# Designing a nanobody against 6-phosphogluconolactonase

The target is 6-phosphogluconolactonase from Chloroflexota.

Target sequence: MQNRHISVYSSLDTLSQAAARYVIQVAQEAIVSHGRFTFALSGGNTPKALFKLLAAEPYTSQIDWNLVDIFWSDERCVPPESEDSSYRLAMDTMLSKVPIPASQIHRMHAEEKDRDAASQAYTEEMRRVFGTSGTPAFDLILLGMGPEAHTASLFPHQPSLQERERLVMPVSVPKPPPARLTLTPPVLQAPRHVLFLVTGQDKAEAVKEVIEGARNPDEYPAQLVQPTQGDVTWLFDTAAASQLTHKA

Starting nanobody (numbered sequentially along the chain): QVQLQESGGGLVQTGGSLRLSCKASGRTDRISTMAWSRQAPGKQREFVASIGIRSAKIYYSGSVKGRFTVSRDNAKETVYLQMNDLKPEDSAVYYCAAFVPGLIGLPPLSNVYWGRGTQVTVSS

Predicted complex (target, then binder):
């Protein structure tokens, strides 16, 4: 049985403030409970405001950054200096501005030509940091969702939706840049907490189907994010939530 | 508000044992996790052990696993840390912590409460 929480906000600013407080709470819970906070980031424009808030007072001092390990849910296969890099986005808006040790920022090396090797290397890095030979259980995974209900780089009608063994894999998606590395369904179903940030009217139909529609993850990949031992929190703006019939 | 009071610290020889207590008072009904951390002079505070109030999940840091045991007495609102086979590197101020889940979007921003600490000194 999935624990799911939905909240709707009038603006990106109020949504991002709520997201920042949620991240702080999860970080503090994780650190109190087992001494570290493992946090997988998403790319895209929506989390920029959240990242800027986490890097500033009053939030930045409420996280012990020495105890934080940063990962990504997906990455574009571009150099880390590219405007399309999710790593660059997080570095420019947050990670270069907080006292996190460089060794605790675990970048996907998605620019490497051998993408299978890069995917395997990231799998090994996650297993090393989590101290497990199995599937890492992140404390928090941050995700967005597209108008076609994709999340991470898991898109409708793609073979990646059926992946059950690999933790990280290369994909080719119908959105530029098309080459990506992505966390796979097993990893996205293992975290203690998932936080979705979804804004905009162009998402409203996908939100309706993901939240209220029949299960069809081949068509609506975000439906795959149902942690077996964790919860999912959805933060929407009014526009993204405009077709929902149940608000709690 | 939650108040936490540690007790049971002291001086002990290498190989000895101590039992720490942490009594919670105030609004204790919403505490979800109680934990022990420690801080030696000049070092960062580090996690030692925790116990989930509803889940009964227990975690230990690698440095204390097998030697320390965390337990809880719900009737007395008290968490214990039994420390066996103590080593000089276990010398620190030991702090009790409690985590209280908050509501998304509401003040305050921090949900962790700390006790004042109790000193443990392990002599060689």

All structures and outcomes here are computed predictions, and none has been tested by experiment.

## Trial 1

Q: Does N111S, in the binder's CDR3, make association with the target less stable?

A: No, association is predicted to become more stable. N111 hydrogen-bonds to target Q25, whereas S111 only grazes target Q28. Its binder neighbour S110, however, now rests against Q25 and hydrogen-bonds to Q28. The shorter side chain may let the loop settle against these helix glutamines, whose amides can both donate and accept hydrogen bonds. This variant becomes the working design.

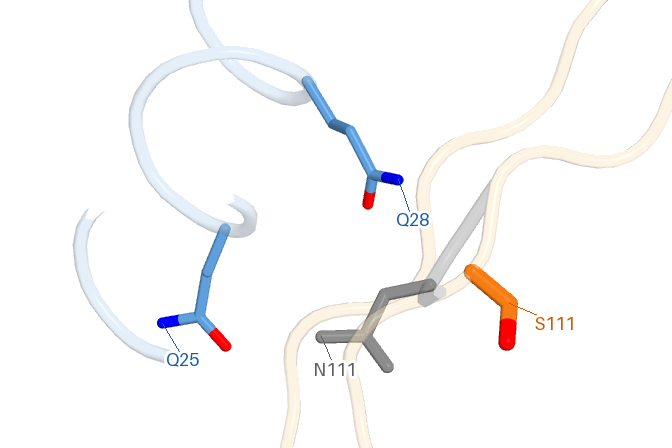
N111S near target Q25 and Q28, with the old side chain in gray, the new one in orange and target residues in blue. Throughout, dashed lines are the polar contacts of just the one model drawn; the discussion ignores those that don't recur across predictions.

## Trial 2

Q: In which direction, if any, does S50Y in CDR2 move binding?

A: Sharply downward, by prediction. Binder S50 sits against target S33 and hydrogen-bonds to its backbone. With tyrosine, the binder cannot be placed reliably on the target. The ring is probably too large for a spot that suits a short hydroxyl side chain. S50 stays.

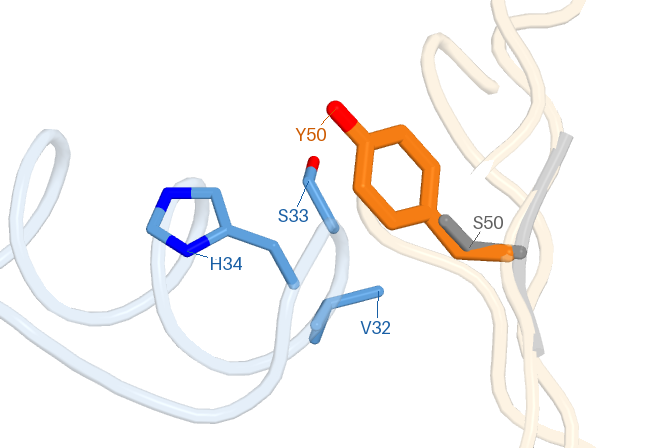
S50Y, laid onto the earlier design's pose, with target V32, S33 and H34.

## Trial 3

Q: What does A35R+I104D do to target engagement?

A: Engagement is expected to be much weaker. Binder A35, in CDR1, touches target V32, and I104, in CDR3, touches target H5. The variant has no dependable bound structure. A long, charged arginine seems a poor partner for valine, and aspartate removes a hydrophobic surface, but the effects cannot be separated. Neither substitution is kept.

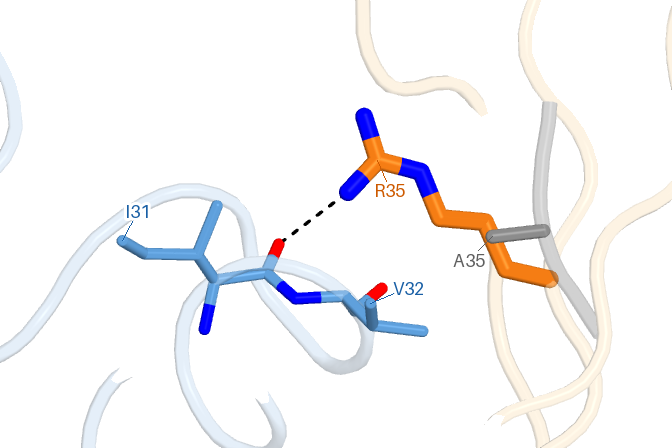
A35R with target I31 and V32.

## Trial 4

Q: Does F99L+L109V, both in CDR3, bind less well than the working design?

A: Yes, far less well in the prediction. Binder F99 lies across target Q25, Q28, E29 and V32, while leucine reaches only V32 and S33. Binder residue 109 moves from target R21 to Y22, Q25 and V26. The pose shifts, and despite some new contacts, binder G102 loses its backbone hydrogen bond to Q25. The broad ring may hold the binder in register along the helix, though L109V could also contribute. Both are discarded.

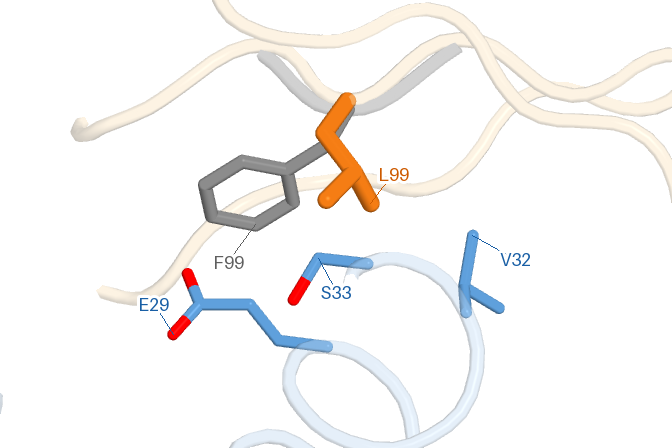
F99L with target E29, V32 and S33, the old binder laid onto the new pose.

## Trial 5

Q: Does Y59L+F99L favour or disfavour binding?

A: It strongly disfavours predicted binding. Binder Y59, in CDR2, touches target S33 and H34, and leucine keeps only H34. Binder L99 again reaches just V32 and S33, the pose shifts, and the bond from G102 to target Q25 disappears. The repeated pattern points toward F99L, although it is not isolated in either trial. The working design is unchanged.

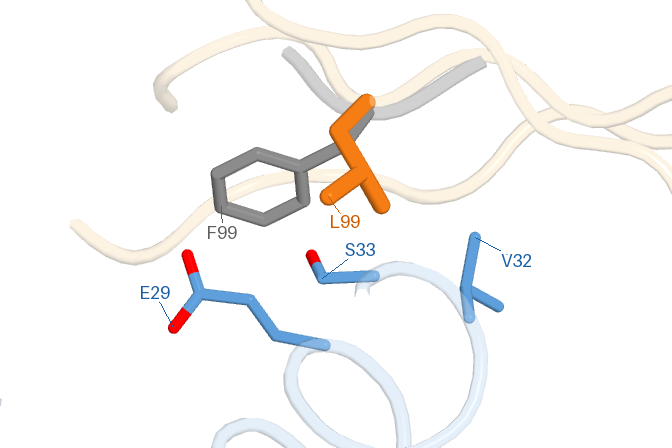
F99L with target E29, V32 and S33, the old binder laid onto the new pose.

## Trial 6

Q: Does P101S in CDR3 make the association less stable?

A: Yes, the modelled association is much less stable. Binder P101 only brushes target Q25, and serine makes no lasting contact. Other losses follow: binder G102 gives up its bond to Q25, L109 leaves target R21, and binder Y59 leaves target S33. Proline restricts the backbone, so it probably helps by shaping the loop for its neighbours. P101 is retained.

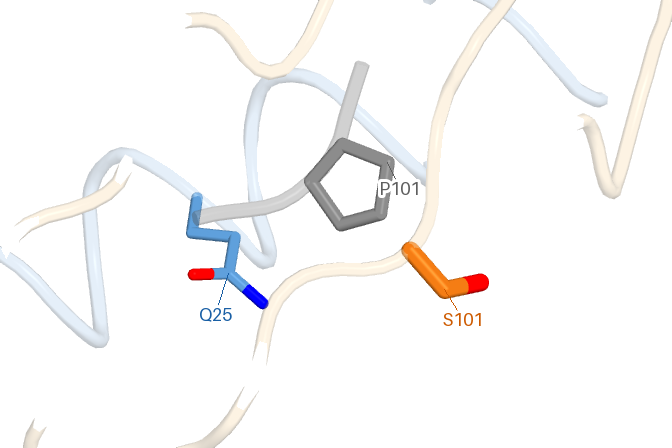
P101S with target Q25.

## Trial 7

Q: Which way, if any, does binding move with S50A?

A: Downward: predicted binding deteriorates. Binder A50 still touches target S33 but has no hydroxyl to bond with its backbone. A new contact between binder I104 and target T233 does not compensate. Together with S50Y, this suggests that the position needs both small size and a hydrogen-bonding group. Serine stays.

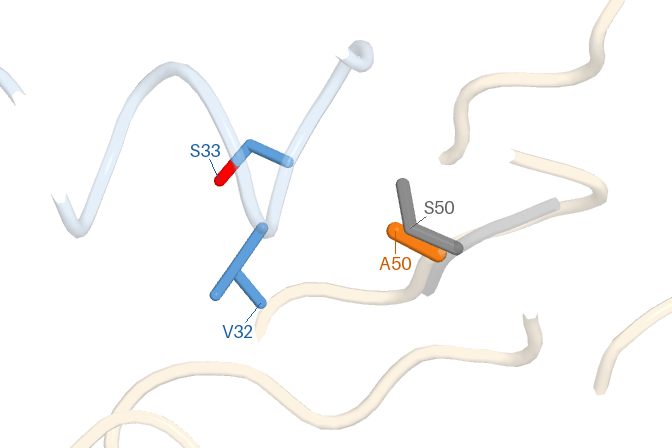
S50A with target V32 and S33.

## Trial 8

Q: What is the likely consequence of T33L+A35Y, both in CDR1, for engagement?

A: Probably much weaker engagement. Binder T33 touches target V32 and S33, and A35 also meets V32. After the substitutions, no reliable pose emerges. Like arginine, tyrosine may overfill the space at position 35, but a role for leucine cannot be excluded. The pair is dropped.

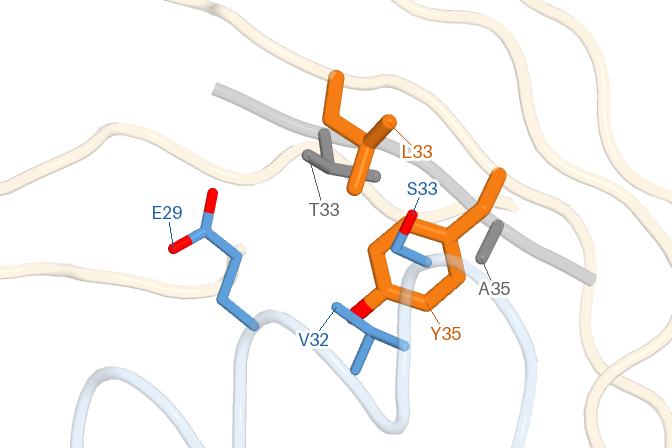
T33L+A35Y with target E29, V32 and S33.

## Trial 9

Q: Does the CDR1 variant M34Q bind less well than the working design?

A: No, it is predicted to bind about as well. Neither methionine nor glutamine makes sustained contact with the target. This binder position usually faces a nanobody's core, so the result says little about the target's preferences. M34Q is not carried forward.

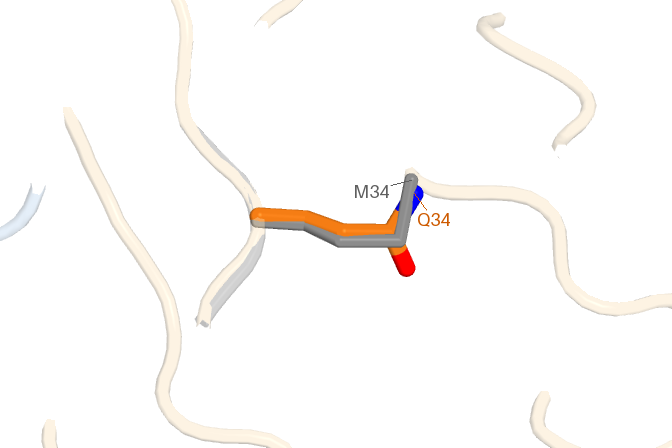
M34Q, with no target residue close enough to be drawn.

## Trial 10

Q: Is binding favoured or disfavoured by T33I+P108T?

A: Binding is predicted to be favoured. Binder I33 keeps threonine's contacts with target V32 and S33. It is also branched next to the backbone, but more hydrophobic, which may suit valine. In CDR3, P108 has no consistent contact, while T108 lightly meets target R21. Neighbouring binder L109 gains contacts with target I24 and target Y59, both good partners for leucine. Either substitution could be responsible, and both enter the working design.

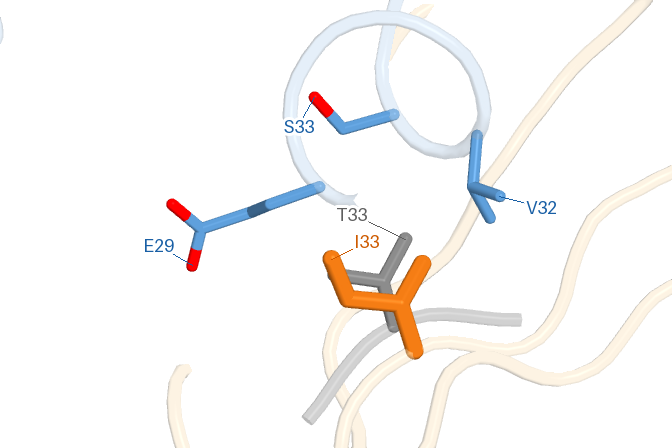
T33I with target E29, V32 and S33.

## Trial 11

Q: Is the association less stable with I53T+P101V?

A: Yes, computed stability falls. Binder residue 53, in CDR2, has no regular target contact in either form, and V101 loses proline's faint touch on target Q25. Binder Y59 gains a hydrogen bond to target R192, but binder L109 leaves target I24 and target Y59. This fits a loop-shaping role for P101, although I53T may share responsibility. Neither is adopted.

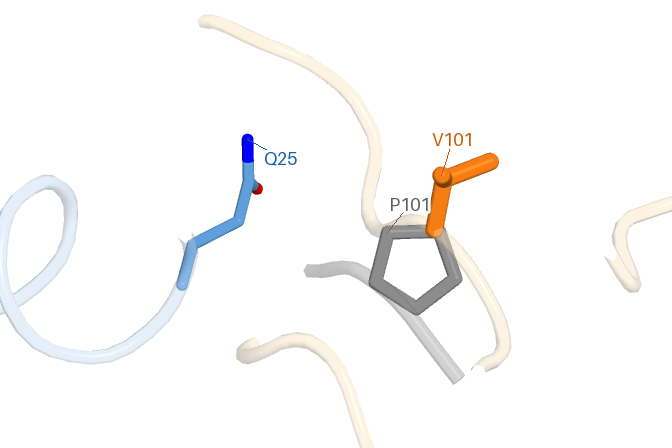
P101V with target Q25.

## Trial 12

Q: In which direction, if any, does L106G in CDR3 shift binding?

A: No clear shift is predicted. Binder L106 makes no persistent contact, whereas G106 forms a backbone hydrogen bond to target R21. Binder G105 bonds to target Y9, and I104 meets target H5 and Y22, but L109 loses target Y59. The gains may be offset by that loss or by glycine's flexibility. The working design keeps L106.

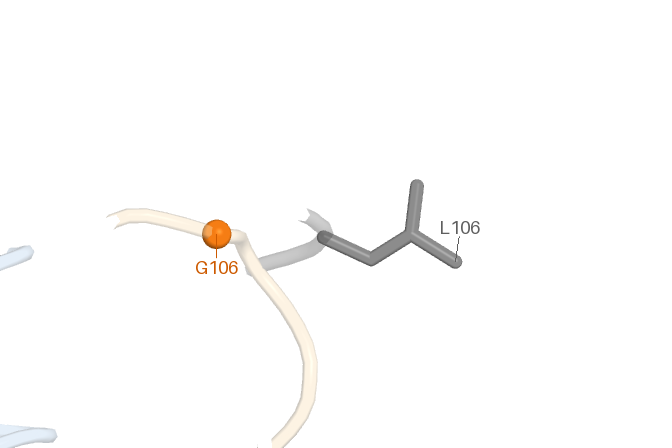
L106G, with no target residue close enough to be drawn.

## Trial 13

Q: How does Y59V+G102I affect target engagement?

A: Engagement is probably weaker. Binder V59 keeps target H34 but loses S33. In CDR3, I102 preserves glycine's backbone bond to target Q25, and I104 gains target Y22. However, binder L109 loses target R21, I24 and Y59. A branched residue in place of glycine may distort the loop, though this trial cannot separate that from Y59V. Both are left behind.

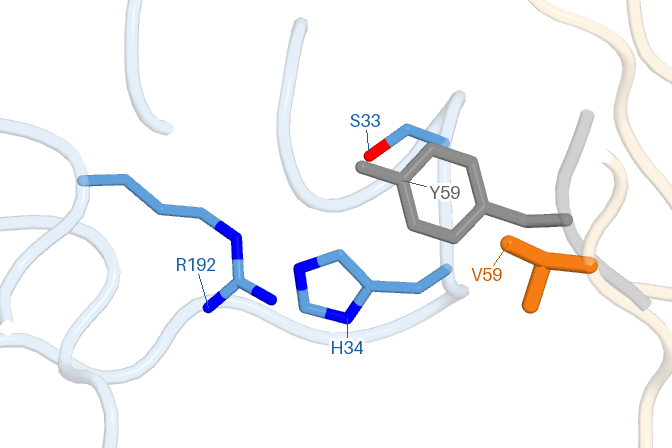
Y59V with target S33, H34 and R192.

## Trial 14

Q: Does Y59S+P107D bind less well than the working design?

A: No, modelled binding is about the same. Binder S59 only skims target S33, where tyrosine rested against S33 and H34. In CDR3, aspartate at 107 just brushes target R21, as proline did, with no salt bridge evident. Binder K57 comes near the similarly charged target R192. The tyrosine ring thus seems dispensable, unless P107D masks its loss. The working design stands.

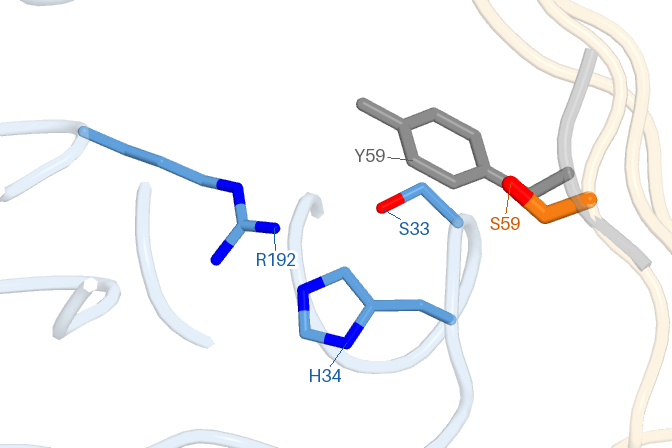
Y59S with target S33, H34 and R192.

## Trial 15

Q: Does F99R+P101R favour or disfavour binding?

A: It heavily disfavours binding in the prediction. Binder F99 spans target Q25, Q28, E29 and V32, with P101 at the edge of Q25. With arginines at both positions, no trustworthy complex is obtained, despite the negative charge on nearby E29. Losing the flat ring, the loop's rigidity or both could explain this. Neither substitution is kept.

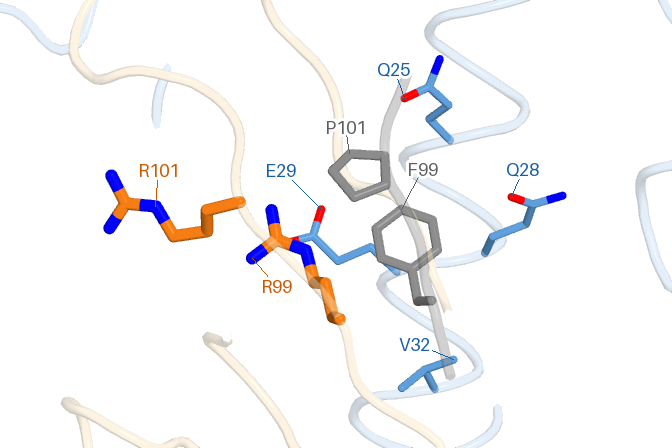
F99R+P101R with target Q25, Q28, E29 and V32.

## The best design

The best design comes from trial 10 and carries T33I+P108T+N111S. Its interface is modelled with confidence, and its predicted binding is far better than that of the starting nanobody.

Final sequence: QVQLQESGGGLVQTGGSLRLSCKASGRTDRISIMAWSRQAPGKQREFVASIGIRSAKIYYSGSVKGRFTVSRDNAKETVYLQMNDLKPEDSAVYYCAAFVPGLIGLPTLSSVYWGRGTQVTVSS

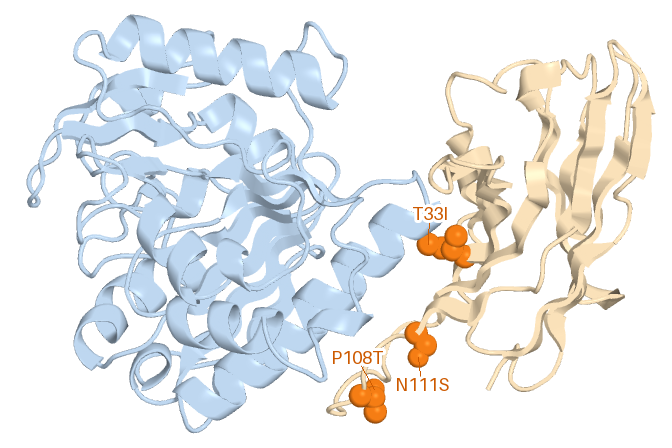
The final complex, with the target in pale blue, the binder in pale orange and side chains that differ from the start as orange spheres.

## What this target wants from a binder

The predictions favour a binder that covers the target's helical face from R21 to S33 and the adjoining loop at H34 and G35. Target V32 is surrounded by hydrophobic binder side chains: I33, A35, F99 and V112. Position 99 appears to need a broad aromatic ring and position 35 a small residue, although both were only changed alongside other substitutions. Binder F47, in the framework, covers target S33 to G35.

The favoured polar contacts use small binder residues. S50 bonds to the backbone of target S33, the G102 backbone to Q25, and S110 and the S111 backbone to Q28. Serine is preferred to alanine or tyrosine at 50, and to asparagine at 111. Proline at 101 seems to hold CDR3 in shape, and the best design also rests hydrophobic L109 against target R21, I24 and Y59.

The predictions argue against bulk at binder positions 35 and 50, against removing the hydroxyl at 50, and against replacing F99 or P101. Binder positions 34, 59, 106 and 107 each tolerate at least one substitution, without a clear gain. Extra contacts alone do not ensure better predicted binding, especially when established ones along the helix are lost.